Nanobody edits against a GntR family regulator

Our target is a regulatory GntR family protein from Pseudonocardiaceae, with the sequence: MYRQVADDIAAMVKSGELEQGSRLPAEYELMEIYAVSRPTIRSAMAELSKAGVVAVVRGRGTYVKRRS

Our starting nanobody, numbered sequentially along its chain, is: DVQLVESGGGLVQPGGSLRLSCAASGFAFGFAILGWFRQAPGKEREFIGAIVWSVAKTYYADSEQGRFTISRDNSKNTLYLQMNSLRPEDTAVYYCAKQDEFSLAAIRSDDYAYWGQGTLVTVSS

Here is the predicted structure of the unmutated complex.
């Protein structure tokens, strides 16, 4: 389940459907959008962060990383 | 820039059906939220429902009675409103709208930043 969420977001970043530097919906909104648990969203975000796709900024949210 | 263009409005008899379209462009779709509103003469704009584009998750106003269905065609960048069992009180100008910042709880017209010009639906006996 978390890999499907991570793959979906990564695909949108790759295709340009999510712009570099843009903010993702909040954790609770992603839970509702994907109909999955909080740990599932946290695992997906962790995978995306390790892959350099997103950056989690405490108190601000999760952002699509800019790439040169 | 964001462009939203509604079409498909017209005159329809009570009990009839009509599908409205909204051609959308000028933004990255991703998790964009697009919605439908309507405004009857002398009334404020009324929220009908919205869709989260990427996952096609829809939500509707509490007053919705299951007669309207929101969908989208990702290949055509087009949002739809399928209206069934139409009644004279459904007569209104129907608007497509887009939020600037993501908010699932946003149901007010002030929460939507971009608007089409509207398409008129007249339901007449």
């Amino acid at each position: 389940m978390y890999r499907q969420v991570a793959d979906d977001i990564a695909a949108m970043v790759k295709s340009g459907e999510l712009e570099q530097g843009s903010r993702l919906p909040a954790e609770y909104e992603l839970m509702e959008i994907y109909a999955v648990s909080r740990p599932t969203i946290r695992s997906a975000m962790a995978e995306l962060s390790k892959a350099g796709v997103v950056a989690v900024v405490r108190g601000r949210g999760t952002y699509v990383k800019r790439r040169s | 820039d964001v462009q939203l263009v509604e079409s498909g409005g017209g005159l329809v008899q009570p009990g009839g059906s009509l599908r409205l379209s909204c051609a959308a462009s000028g933004f990255a779709f991703g998790f964009a939220i697009l919605g439908w509103f309507r405004q009857a003469p002398g009334k404020e704009r009324e929220f009908i429902g919205a869709i989260v584009w990427s996952v096609a998750k829809t939500y509707y106003a509490d007053s919705e009675q299951g007669r309207f269905t929101i969908s989208r065609d990702n290949s055509k960048n087009t949002l739809y409103l399928q209206m069934n069992s139409l009644r004279p009180e459904d007569t209104a100008v129907y608007y497509c709208a887009k939020q600037d910042e993501f908010s699932l709880a946003a149901i007010r017209s002030d929460d939507y930043a971009y608007w089409g010009q509207g398409t008129l639906v007249t339901v007449s006996s």

The structures and binding effects that follow may be plausible, but they are computed rather than measured.

In the first mutant, the nanobody has tyrosine in place of Ala28, in CDR1, and histidine in place of Ser54, in CDR2. Predicted affinity increases. Alanine touches only the target's Glu19, whereas tyrosine also reaches Glu17. Histidine keeps serine's contact with target Met12 and adds hydrogen bonds to Asp8 and Glu17, whose carboxylates are natural partners for a donor. Either edit could be responsible, and both enter the parent sequence, our best design so far.

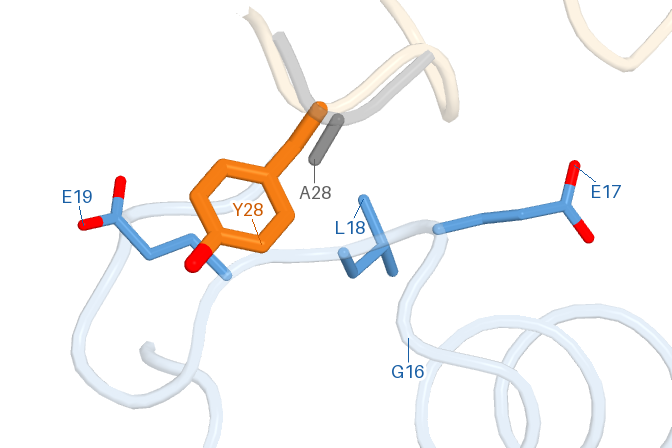
Tyrosine (orange) in place of Ala28 (gray), with target residues Gly16 to Glu19 (blue). In every panel, a dashed line is a polar contact in that particular model; the text follows the consensus of the predictions, so the two can differ.

Next come leucine in place of Tyr28 and tyrosine in place of His54, for a predicted loss. Leucine touches the target's Glu19 but misses Glu17. The new tyrosine rests against target Asp8, Met12 and Glu17 without histidine's hydrogen bonds, so filling that space may not be enough. We keep the parent sequence.

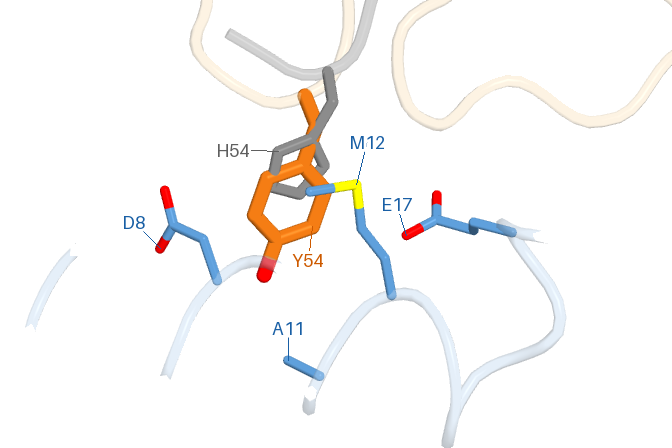
Tyrosine in place of His54, near target Asp8, Met12 and Glu17.

With valine in place of Phe31, in CDR1, and histidine in place of Tyr59, in CDR2, predicted affinity decreases sharply. In the parent sequence, Phe31 lies in a hydrophobic patch formed by the target's Met12, Leu18, Pro25, Leu30, Ile33 and Tyr34, while Tyr59 touches target Glu32. The mutant cannot be placed reliably on the target. Valine is plausibly too small for the patch, though the histidine may contribute.

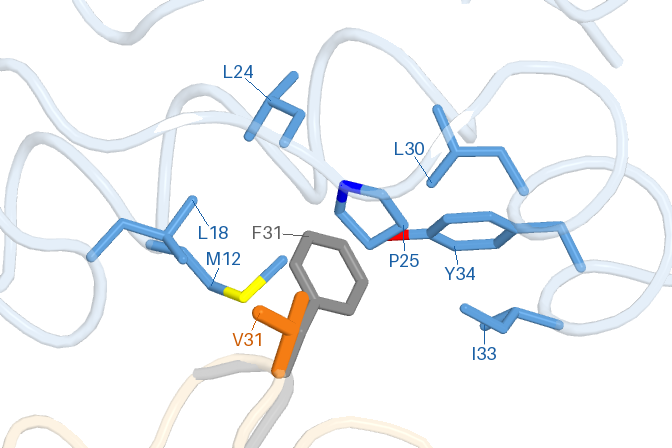
Valine in place of Phe31, overlaid on the parent pose near target Met12, Leu18 and Ile33.

Now take isoleucine in place of Val52, in CDR2, and leucine in place of Asp110, in CDR3. This is a predicted gain. The longer isoleucine just grazes the target's Ile33, while position 110 makes no lasting contact before or after. Elsewhere, hydrogen bonds appear from the binder's Lys57 to the backbone of target Glu32, from binder Tyr59 to that same glutamate, and from the backbone of binder Leu104 to target Glu29. Perhaps the loops settle differently. Both edits carry forward.

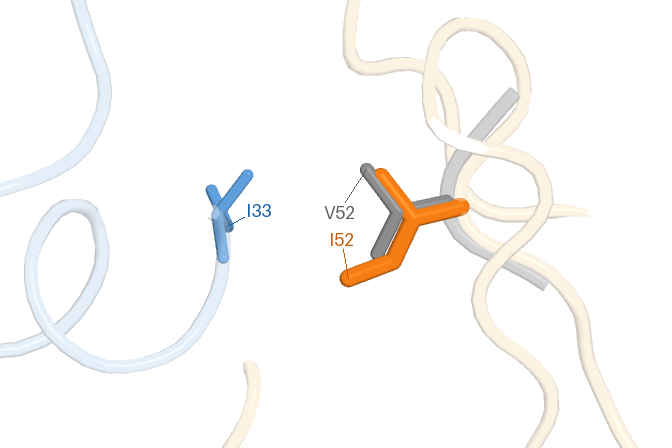
Isoleucine in place of Val52, beside target Ile33.

Tryptophan in place of Tyr28, with tyrosine in place of Leu104 in CDR3, brings a large predicted loss. Tryptophan covers the same target stretch that Tyr28 now does, Glu17 to Glu19. Tyr104 keeps the backbone hydrogen bond to target Glu29 but no longer nestles against that residue, and the binder's Tyr59 loses its bond to target Glu32. The bulkier rings may fit poorly, although these modest changes hardly explain so large a drop.

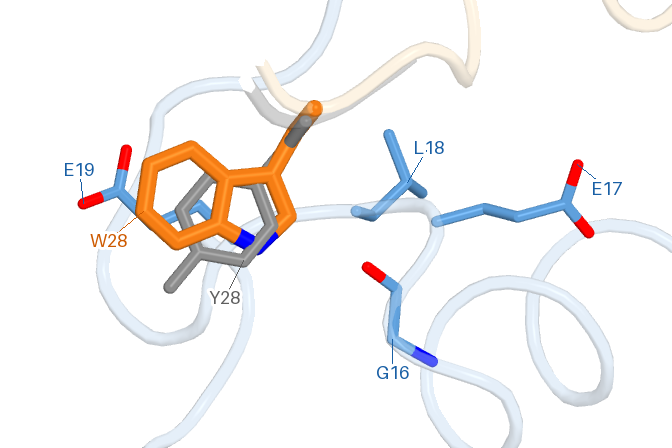
Tryptophan in place of Tyr28, alongside target Gly16 to Glu19.

The next mutant has glycine in place of Ala56, in CDR2, and arginine in place of Gln99, in CDR3, and its predicted affinity increases. Neither position touches the target consistently, before or after. The binder's Ile52 and Val55 gain contact with target Ile33 and Tyr34, respectively, while its His54 eases away from target Asp8 but keeps the hydrogen bond. Loop flexibility or added positive charge facing an acidic site might help, but the contacts do not settle it. Both edits join the parent sequence.

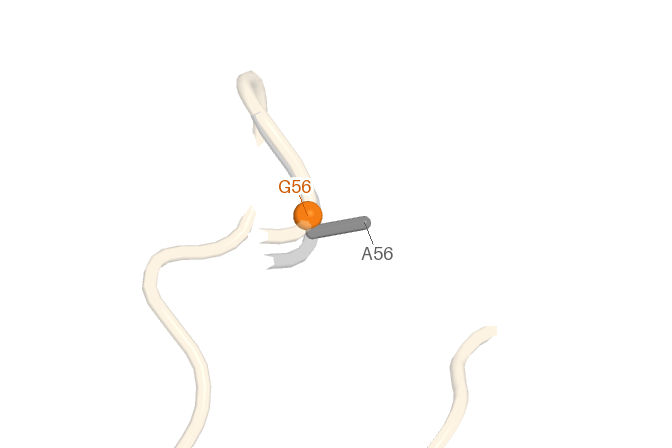
Glycine in place of Ala56, with no target residue near enough to show.

What about valine in place of Ile52 and proline in place of Tyr59? Predicted affinity decreases. Valine gives up the contact with target Ile33, and proline, lacking tyrosine's reach and hydroxyl, neither touches nor bonds to target Glu32. Either missing interaction could account for the decline.

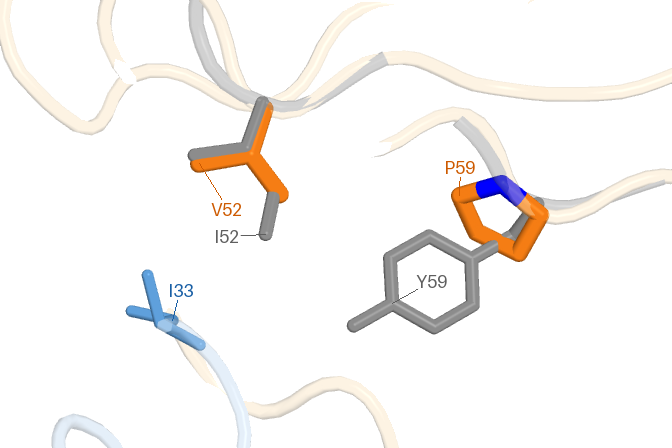
Proline in place of Tyr59 and valine in place of Ile52, with target Ile33 and the parent overlaid on the new pose.

Putting lysine in place of His54 and valine in place of Leu104 gives a large predicted loss. Lysine forms a salt bridge with target Glu17, but histidine's hydrogen bonds to Asp8 and Glu17 disappear. Valine still touches target Glu32 but loses Glu29, backbone bond included. Neither the salt bridge nor a new contact between binder Phe31 and target Ile9 appears to compensate.

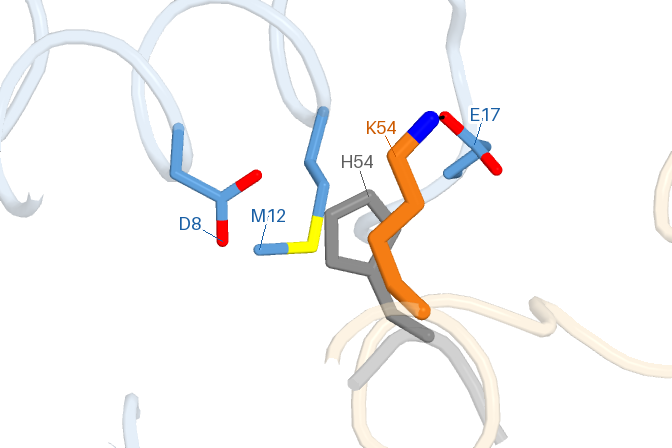
Lysine in place of His54, near target Asp8, Met12 and Glu17.

With glutamine in place of Phe31 and asparagine in place of Phe102, in CDR3, predicted affinity falls steeply. Phe102 normally lies against the target's Pro25, Glu29 and Ile33, adjoining the patch under the binder's Phe31. No dependable pose emerges for the mutant, but polar amides are probably poor substitutes for rings on this largely nonpolar surface.

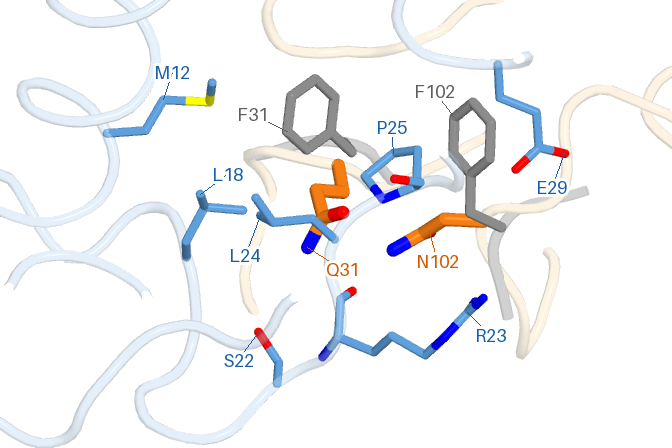
Glutamine in place of Phe31 and asparagine in place of Phe102, overlaid on the parent pose near target Met12, Pro25 and Glu29.

Then we have lysine in place of Phe102 and lysine in place of Leu104. The predicted loss is large. The original side chains lie against the target's Glu29 and, for Leu104, Glu32, so positive charge might seem suitable. Yet the mutant's placement is uncertain, and I infer that nonpolar contact matters more here than charge pairing.

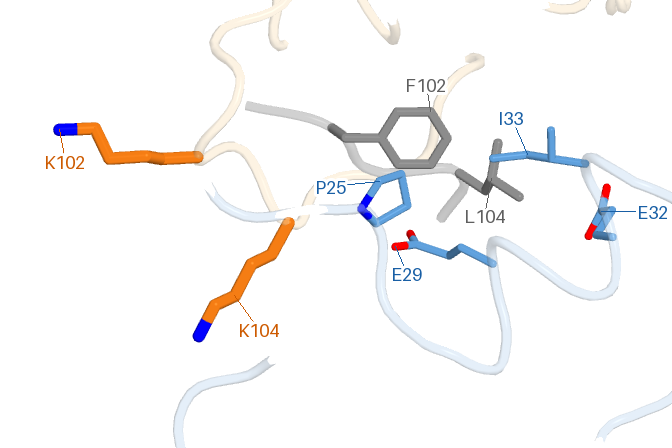
Lysines in place of Phe102 and Leu104, overlaid on the parent pose near target Pro25, Glu29, Glu32 and Ile33.

Asparagine in place of Phe29, in CDR1, together with lysine in place of Phe102, greatly decreases predicted affinity. There is no trustworthy pose to inspect. Since Phe29 only brushes target Glu17, suspicion falls on losing the ring over target Pro25 and Ile33, though Phe29 could be supporting its own loop.

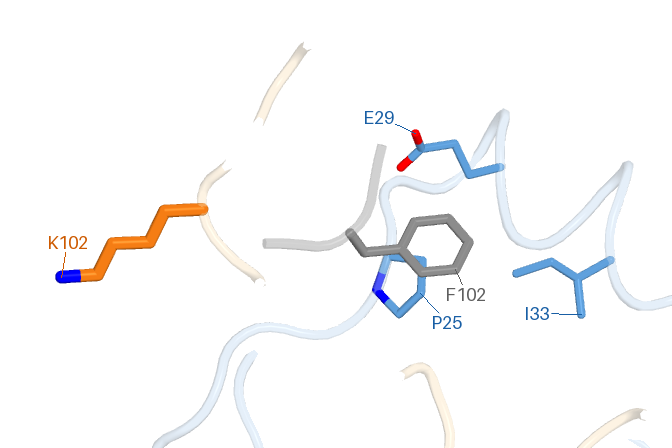
Lysine in place of Phe102, overlaid on the parent pose near target Pro25, Glu29 and Ile33.

At the same positions, leucine in place of Phe29 and arginine in place of Phe102 also produce a large predicted loss. The binding geometry is again unresolved. Keeping position 29 hydrophobic and offering target Glu29 a different cation brings no rescue, which fits a need for phenylalanine at 102 without proving it.

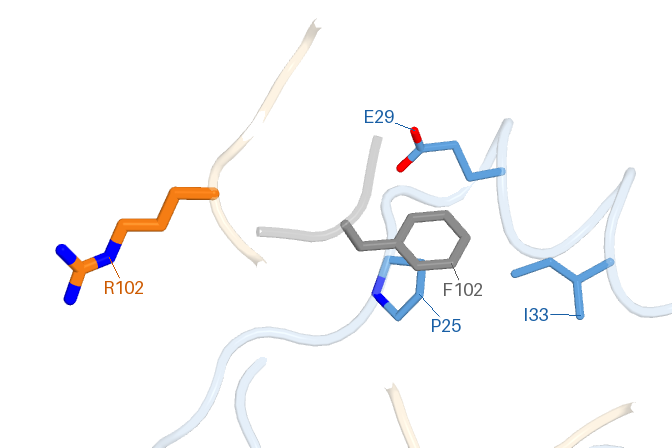
Arginine in place of Phe102, overlaid on the parent pose near target Pro25, Glu29 and Ile33.

Consider serine in place of Tyr28 and isoleucine in place of Leu104. Predicted affinity decreases. Serine hydrogen-bonds to the target's Glu19 but gives up Glu17 and Leu18, while isoleucine preserves leucine's contacts. The binder's His54 gains contact with target Asp8, but its Phe31 and Ile52 lose target Leu30 and Ile33, respectively. A small polar residue seems not to replace tyrosine's broad coverage, though isoleucine may share the blame.

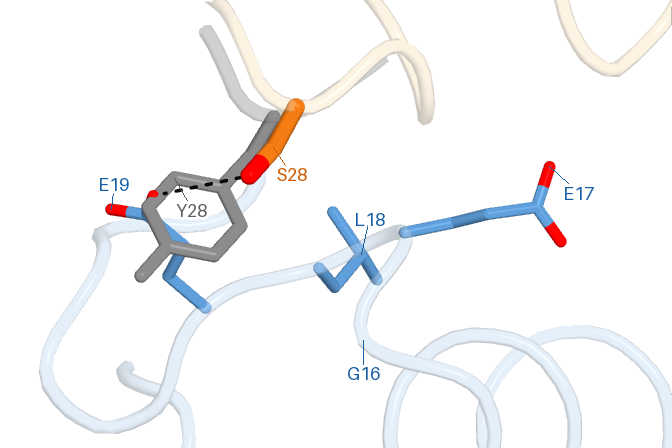
Serine in place of Tyr28, alongside target Gly16 to Glu19.

For glycine in place of Tyr28 and serine in place of Phe29, we see a large predicted loss. Glycine scarcely reaches the target's Glu17 and Glu19, and a new hydrogen bond from serine to Glu17 does not make up the difference. Removing both rings may cost contact area and loosen CDR1.

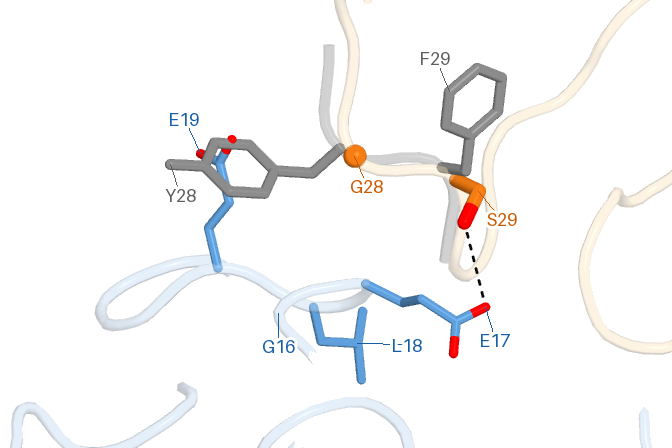
Glycine in place of Tyr28 and serine in place of Phe29, alongside target Gly16 to Glu19.

With serine in place of Phe31 and arginine in place of Lys57, in CDR2, predicted affinity decreases greatly. Serine bonds to target Asp8 and retains only Tyr34 of the hydrophobic patch. Arginine bonds to the backbone of target Glu32, which lysine by now only skims. The pose shifts: binder Tyr28 leaves target Glu17 and Glu19 for Asp8 and Ala11, and binder Gly30 loses its backbone hydrogen bond to target Glu17. This suggests that Phe31 helps hold CDR1 in position.

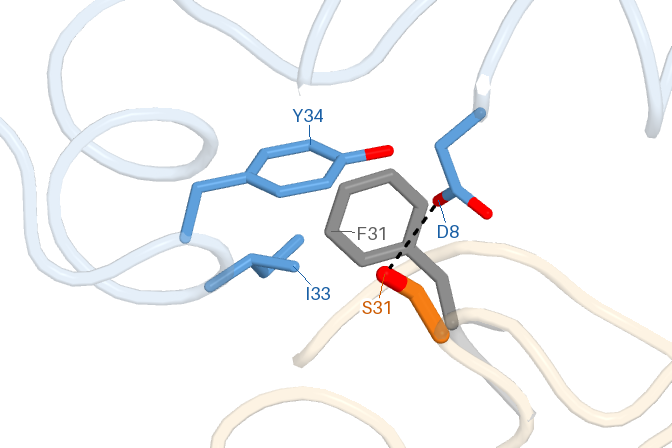
Serine in place of Phe31, near target Asp8, Ile33 and Tyr34, with the parent overlaid on the new pose.

Lysine in place of Tyr28 and histidine in place of Phe29 yield a predicted loss. Lysine touches the target's Glu17 and Glu19 without forming a salt bridge, and misses Leu18. Histidine, like phenylalanine, only brushes Glu17. Binder His54 gains contact with target Asp8, while binder Phe31 loses Leu30. Complementary charge again seems a poor trade for a ring.

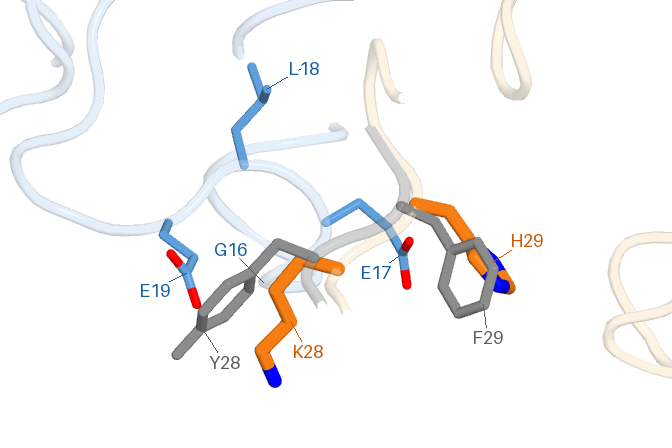
Lysine in place of Tyr28 and histidine in place of Phe29, alongside target Gly16 to Glu19.

Now we pair valine in place of Phe31 with tyrosine in place of Val55, in CDR2. Predicted affinity drops sharply. Tyrosine keeps the contacts with target Ile33 and Tyr34 and adds a hydrogen bond to the latter. Val31, however, reaches only Met12 and Pro25 of the target's patch, making lost hydrophobic coverage the likelier cause.

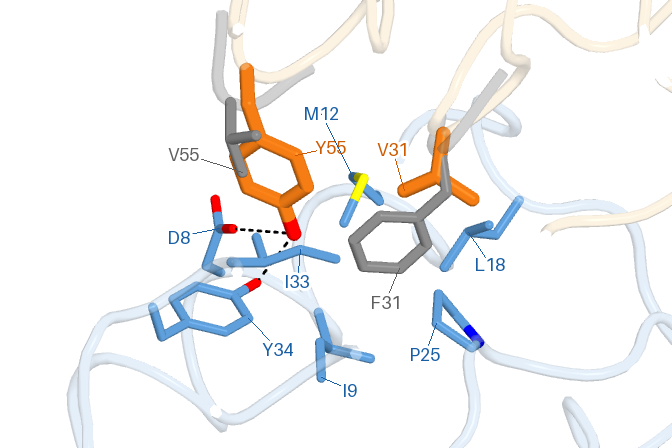
Valine in place of Phe31 and tyrosine in place of Val55, near target Met12, Pro25, Ile33 and Tyr34.

Leucine in place of Phe31 and tyrosine in place of Leu104 give a large predicted loss. The complex cannot be modelled with confidence. Leucine is hydrophobic but may lack the breadth to span the target's patch. Tyrosine at 104 also featured in an earlier large predicted loss, so we cannot separate the two.

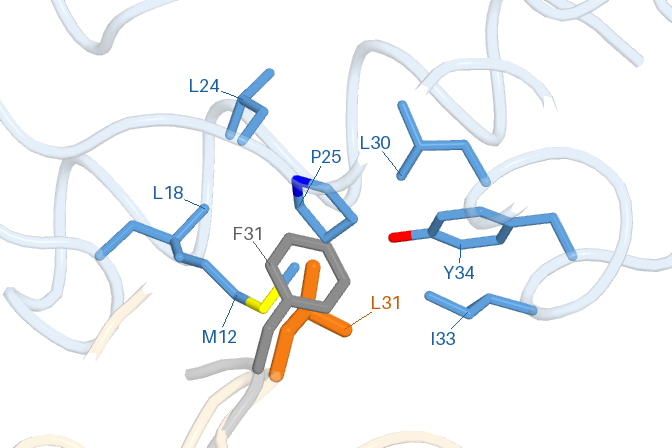
Leucine in place of Phe31, overlaid on the parent pose near target Met12, Leu18 and Ile33.

The best design overall is therefore the sixth mutant, whose predicted affinity is far above that of the start. It carries Tyr28, Ile52, His54, Gly56, Arg99 and Leu110, and its sequence is: DVQLVESGGGLVQPGGSLRLSCAASGFYFGFAILGWFRQAPGKEREFIGAIIWHVGKTYYADSEQGRFTISRDNSKNTLYLQMNSLRPEDTAVYYCAKRDEFSLAAIRSLDYAYWGQGTLVTVSS

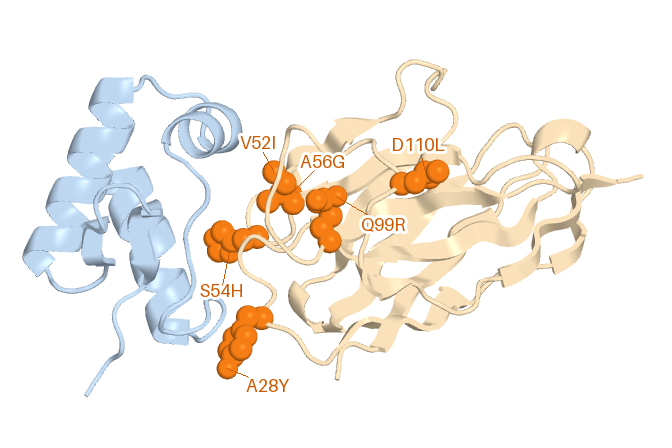
The final complex, with the target pale blue, the binder pale orange and the changed side chains as orange spheres.

So what does this target want? The predictions favor an aromatic core, with the binder's Phe31 spanning the target's hydrophobic patch and its Phe102 covering target Pro25, Glu29 and Ile33. Beside that core they favor aliphatic side chains: Ile52 and Val55 against target Ile33, and Leu104 against target Glu29 and Glu32. At the acidic rim, they favor Tyr28 lying along target Glu17 to Glu19, and hydrogen bonds from His54 to target Asp8 and Glu17, from Tyr59 to target Glu32, and from the backbones of Gly30 and Leu104 to target Glu17 and Glu29, respectively. The binder's Gly56, Arg99 and Leu110 accompany predicted gains without lasting contacts of their own.

Because the edits come in pairs, each preference is an inference. Still, the predictions argue against shrinking the interface rings or making them polar, against bulkier rings at positions 28 and 104, and against trading a well-fitted side chain for lysine or arginine simply because a target glutamate is nearby.